# Fitting a nanobody to a DUF5679 protein

A tryptophan on a β-strand is the landmark of this site on a DUF5679 domain-containing protein from an unclassified Planctomycetota bacterium. The surrounding strands mix aliphatic and charged side chains, and a helix supplies a second tryptophan.

Target sequence: MATIPFPQFTPSARNRWEKVPDWAREKILETVWCGNCLAGTPMQLRVGRMENKCLILEGTCETCGNDVVRLIEPEE

Starting nanobody: QVQLQESGGGLEQPGGSLRLSCATSGVIYSPYSTGWYRQAPGKQRELVATFYRGGSIKYADFVEGRFTISRDNAKNTVYLQMNGLRPEDTAVYYCHAVIEDRETYAFSPYWGQGTQVTVSS

Residues are numbered sequentially along each chain, without antibody conventions, making the target's strand tryptophan W33. Every structure here, and every effect of a substitution, comes from computational prediction rather than measurement. Each design is built from and compared with the baseline, the best sequence so far. The first baseline is the starting nanobody, which has no reliably predicted position on the target.

## Design 1: R53Y

R53Y, in CDR2, is predicted to be tolerated, with no real gain. The tyrosine lies against target E73 and P74, but this contact brings no advantage over the start, which remains the baseline.

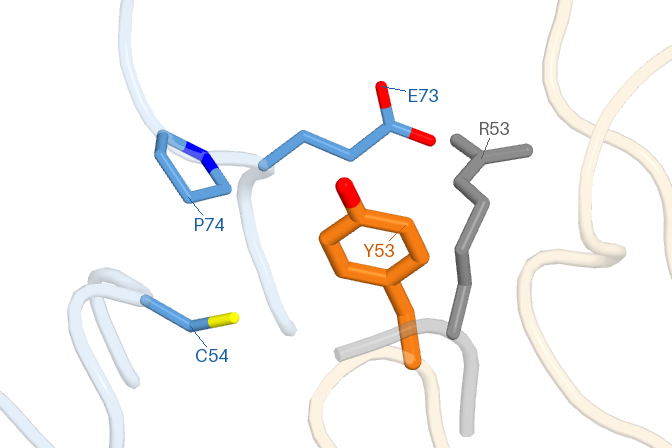
R53Y near target C54, E73 and P74, with the old side chain gray, the new one orange and target residues blue. Dashes in these pictures mark polar contacts in a single prediction; the text counts only contacts that most of the models share.

## Design 2: S56R

Further along CDR2, S56R is predicted to be harmless but unproductive. The nanobody's placement is as uncertain with a long, positive side chain as with the small serine, and the substitution is dropped.

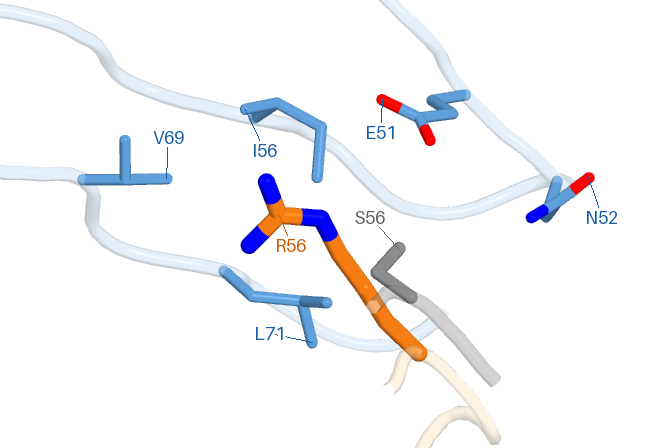
S56R beside target E51, N52, I56, V69 and L71.

## Design 3: Y32F

The CDR1 substitution Y32F is predicted to be damaging. It removes only a hydroxyl, but neither version has a dependable placement, so no contact can explain the loss. Tyrosine stays.

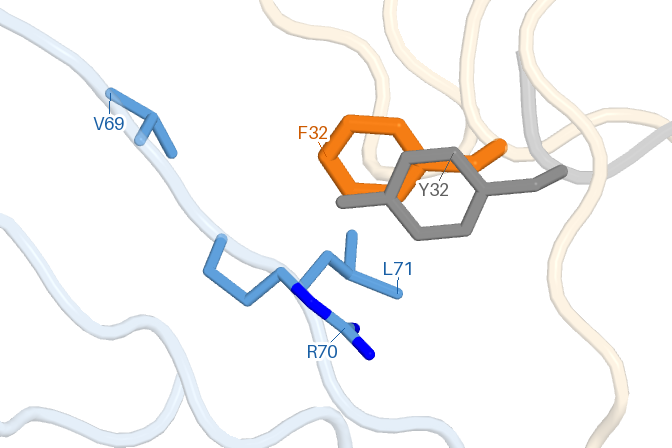
Y32F with target V69, R70 and L71.

## Design 4: S56W

S56W, in CDR2, is predicted to be advantageous. The previously unsettled nanobody takes a defined position, with the tryptophan hydrogen-bonding to target E51 and resting on target V69 and L71. An indole combines a hydrogen-bond donor with a broad nonpolar face. Arginine also donates hydrogen bonds yet brings no gain, which suggests that the face matters. S56W enters the baseline.

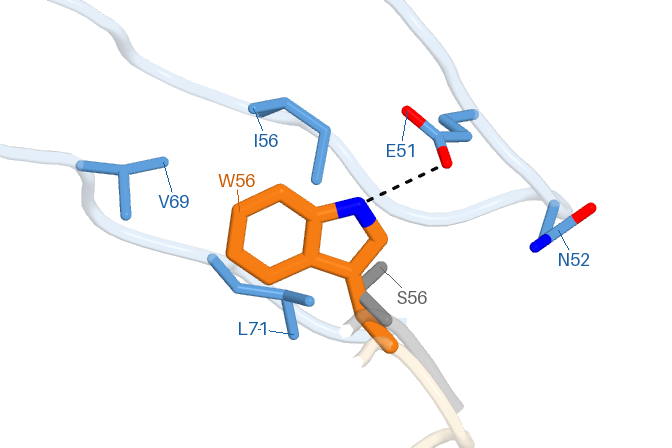
S56W beside target E51, N52, I56, V69 and L71.

## Design 5: Y32F

On the new baseline, Y32F is again predicted to be harmful. Binder Y32 leans on target L71 and hydrogen-bonds to its backbone, whereas phenylalanine leaves the complex without a reliable arrangement. The missing hydroxyl is a possible cause, although this comparison does not show that every side chain here needs that bond. The baseline stands.

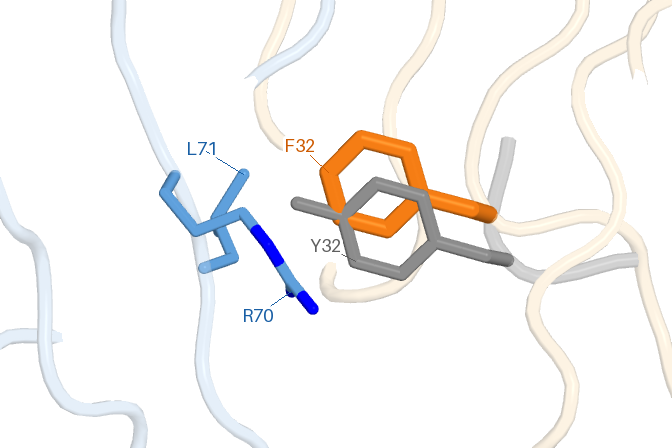
Y32F next to target R70 and L71.

## Design 6: G54T

G54T is predicted to be tolerated in CDR2. Glycine only grazes target E73, while threonine reaches target C54 and L71. There is evidently room for a small side chain, but the added packing yields no net benefit, and glycine is kept.

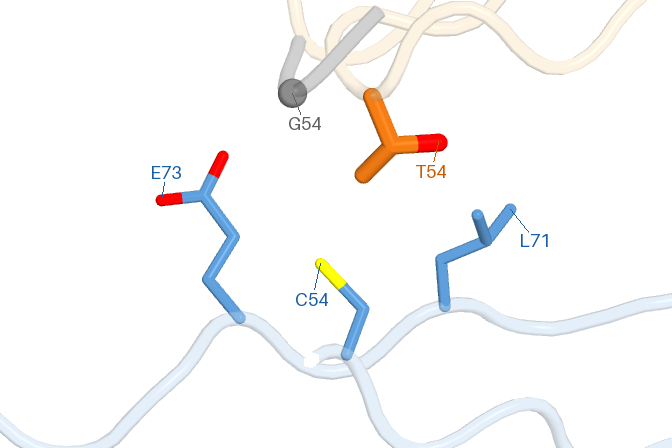
G54T among target C54, L71 and E73.

## Design 7: Y32M

In CDR1, Y32M is predicted to be harmless. Methionine gives up the hydrogen bond to the target's L71 backbone but lies along both R70 and L71, and the backbone of binder G54 gains a hydrogen bond to target N52. The tyrosine's bond is therefore dispensable, perhaps because a flexible chain can repack where phenylalanine cannot. The baseline is unchanged.

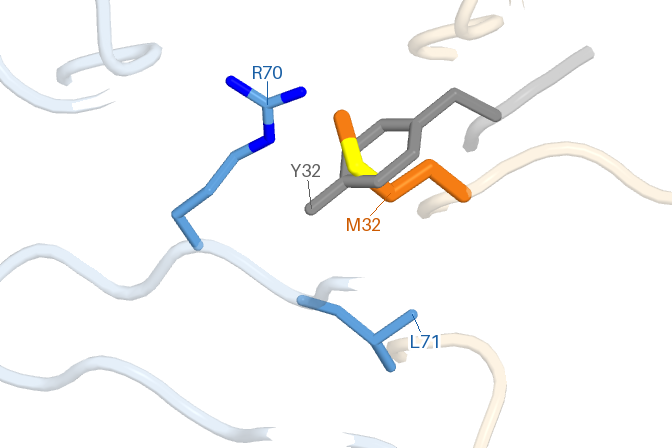
Y32M next to target R70 and L71.

## Design 8: R53Y

Repeated in the presence of S56W, R53Y is predicted to be tolerated. Arginine packs against target E73 and forms a salt bridge with it. Tyrosine loses the charge pairing but touches target C54 as well as E73, and the binder's G54 backbone again bonds to target N52. These exchanges appear to cancel, and arginine stays.

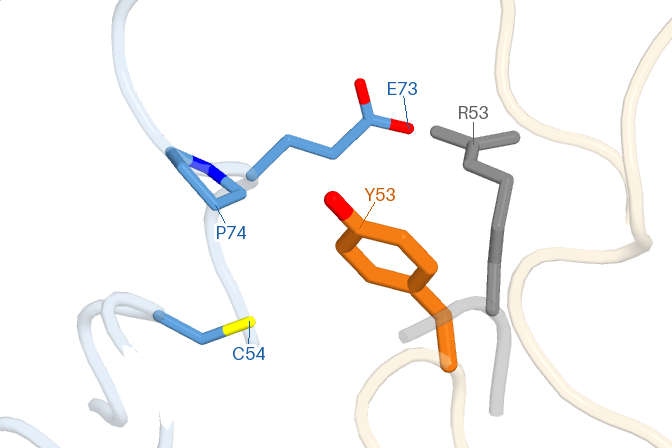
R53Y near target C54, E73 and P74.

## Design 9: Y105S

Y105S, in CDR3, is predicted to be damaging. The tyrosine covers W23, A24 and I28 on the target's helix, and with serine the nanobody can no longer be placed with confidence. Serine keeps a hydroxyl but is probably too small to span this nonpolar patch. It is discarded.

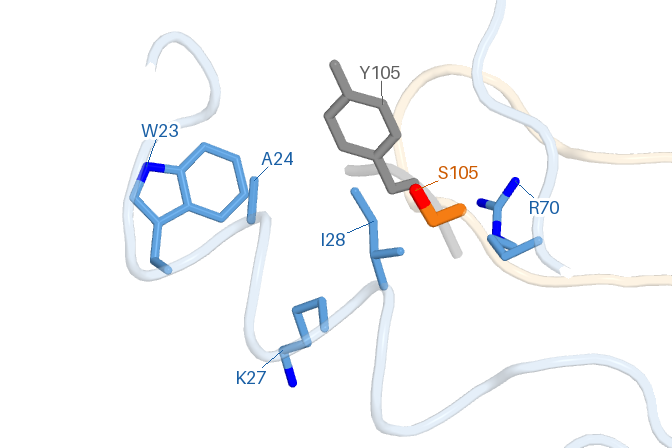
Y105S with target W23, A24, K27, I28 and R70.

## Design 10: Y105N

At the same position, Y105N is predicted to be harmful. Packing against the helix again gives way to an uncertain placement. Two smaller polar replacements now point to the same inference: this patch favors a large hydrophobic surface. Binder Y105 is retained.

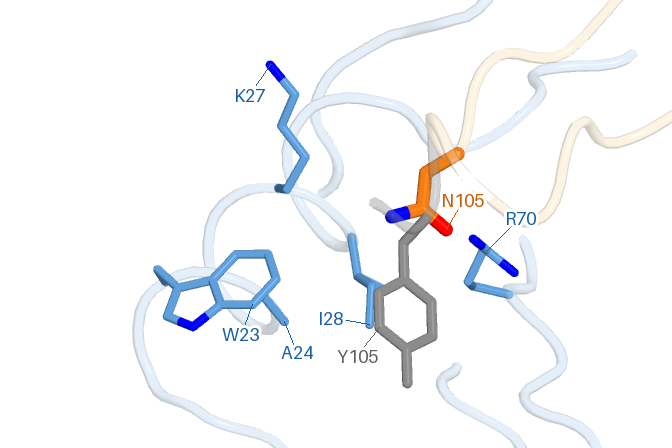
Y105N with target W23, A24, K27, I28 and R70.

## Design 11: Y32R

Y32R is predicted to be damaging. The CDR1 tyrosine's packing and hydrogen bond at target L71 are replaced by no dependable arrangement. Since the similarly flexible methionine is tolerated, the problem may be the positive charge, introduced close to target R70. The baseline keeps tyrosine.

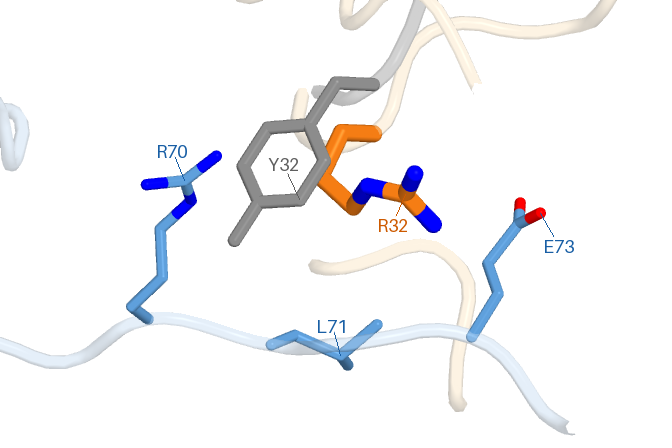
Y32R near target R70, L71 and E73.

## Design 12: Y32V+E103L+F107N

Spanning CDR1 and CDR3, Y32V+E103L+F107N is predicted to be harmless overall. Valine contacts target L71 and E73 without the tyrosine's backbone bond. Leucine, like the glutamate before it, merely brushes target W23. Asparagine keeps the phenylalanine's contact with target R70 and adds a hydrogen bond to it.

Elsewhere, binder Y52 meets target V69, and binder K58 bonds to the target's D67 backbone. Against that, binder E100 approaches the like-charged target E73, binder R45 leaves target L38, and binder Y105 loses target W23. Gains and losses may balance, but the individual effects cannot be separated. None of the three is carried forward.

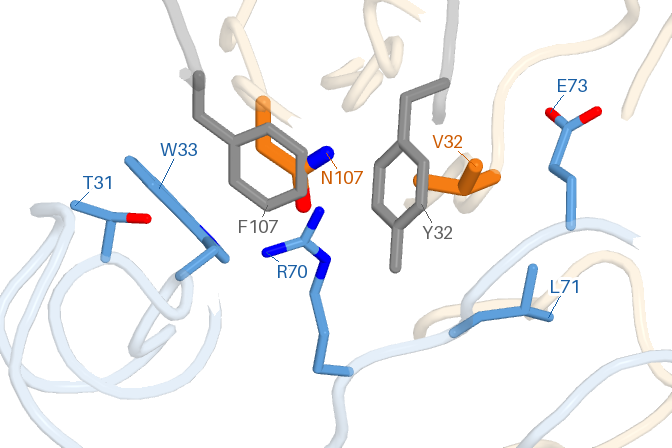
F107N and Y32V with target T31, W33, R70, L71 and E73.

## Design 13: P109F

The CDR3 substitution P109F is predicted to be helpful. Proline already touches target W33, and phenylalanine keeps that contact while extending to target G40. An aromatic ring plausibly suits the flat indole better, enough to outweigh the lost contact between binder R45 and target L38. P109F joins the baseline.

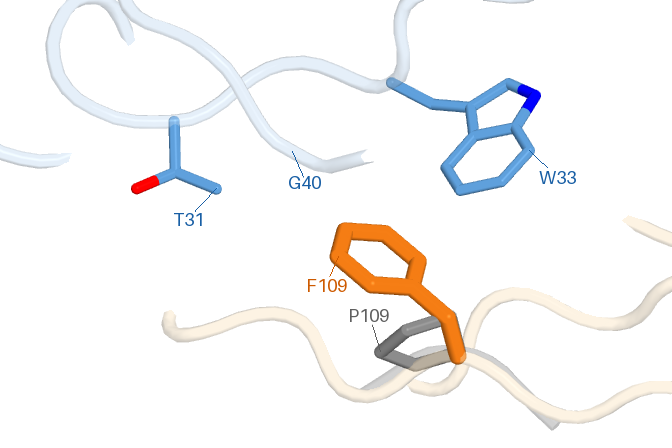
P109F beside target T31, W33 and G40.

## Design 14: F109L

F109L is predicted to be severely damaging. Leucine still meets target W33 but touches target A39 instead of G40. Binder F107 loses target V32, while binder R45 regains target L38. These modest shifts do not fully explain so large a drop, though the result suggests that hydrophobicity alone cannot replace the ring. Phenylalanine remains.

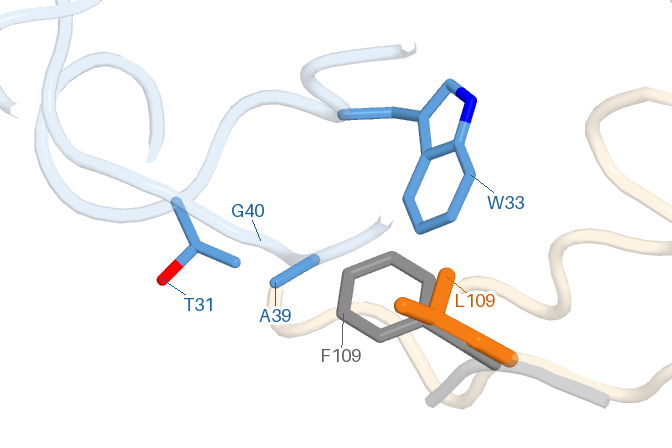
F109L beside target T31, W33, A39 and G40.

## Design 15: F107L

Two residues earlier in CDR3, F107L is predicted to be advantageous. Both side chains sit against target T31, V32 and R70, so the contacts do not account for the gain. The smaller, branched leucine may simply fit more comfortably, and it is adopted. The same exchange can thus have opposite effects at nearby positions.

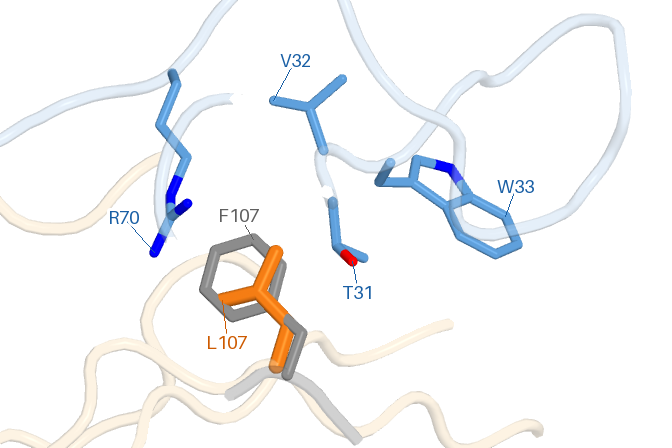
F107L among target T31, V32, W33 and R70.

## Design 16: G55W+T104D+A106E

G55W+T104D+A106E is predicted to be helpful. In CDR2, glycine makes no lasting target contact, whereas tryptophan spreads over target E51, N52, C54 and L71. In CDR3, aspartate skims target W23 and K27 just as threonine does. Glutamate, replacing an alanine with no consistent partner, lies against target K27 and forms a salt bridge with it.

Other contacts shift too. Binder S30 gains a hydrogen bond to target E73, binder Y32 moves its packing and backbone bond from target L71 to W33, and binder W56 loses its bond to target E51. The new packing and the salt bridge are both plausible contributors, but neither is tested alone. All three substitutions are kept.

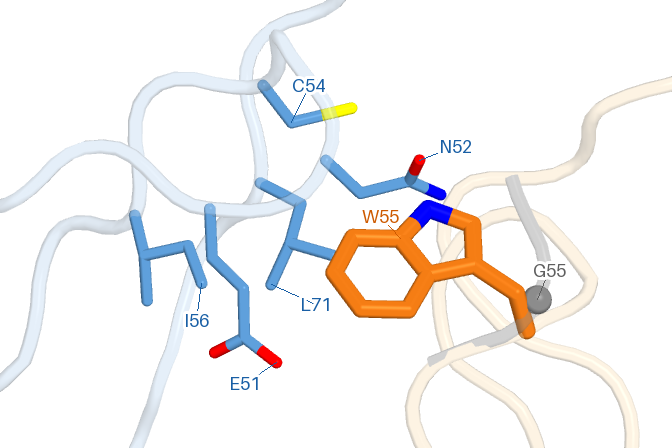
G55W with target E51, N52, C54, I56 and L71.

## The resulting nanobody

Design 16 is the best overall, carrying G55W+S56W+T104D+A106E+F107L+P109F. It is predicted to be far better than the start, and its interface is modelled with confidence.

Final sequence: QVQLQESGGGLEQPGGSLRLSCATSGVIYSPYSTGWYRQAPGKQRELVATFYRGWWIKYADFVEGRFTISRDNAKNTVYLQMNGLRPEDTAVYYCHAVIEDREDYELSFYWGQGTQVTVSS

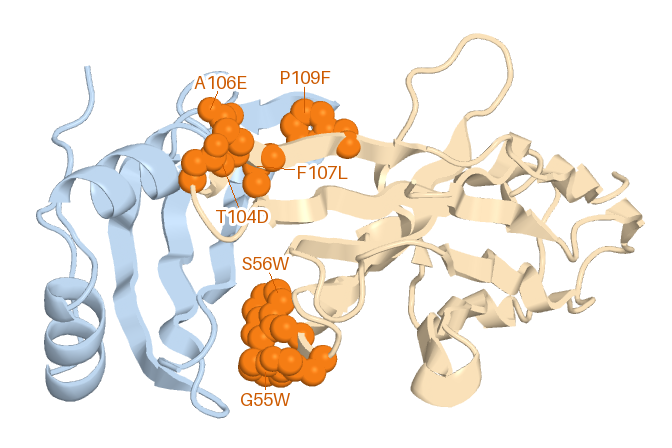
The whole final complex, with the target pale blue, the binder pale orange and side chains that differ from the start as orange spheres.

## What this target wants from a binder

Around target W33, the predictions favor an aromatic ring at binder position 109, supported by binder Y32, Y37, H96 and V98. The framework's Y37, R45 and W111 cover the neighboring target L38. Target L71 and its surroundings favor large aromatics in CDR2: W56 helps on its own, and W55 belongs to a helpful combination.

On the target's helix, the predictions favor keeping binder Y105 over the nonpolar patch. Leucine is preferred to phenylalanine at binder position 107. Acidic binder residues complement the positive charges, E106 pairing with target K27 and E100 with target R70, although their separate contributions are untested.

Binder positions 53 and 54 accept the replacements tried without benefit. The choices to avoid in the binder, according to the predictions, are small polar residues at 105, phenylalanine or arginine at 32 and, above all, leucine at 109.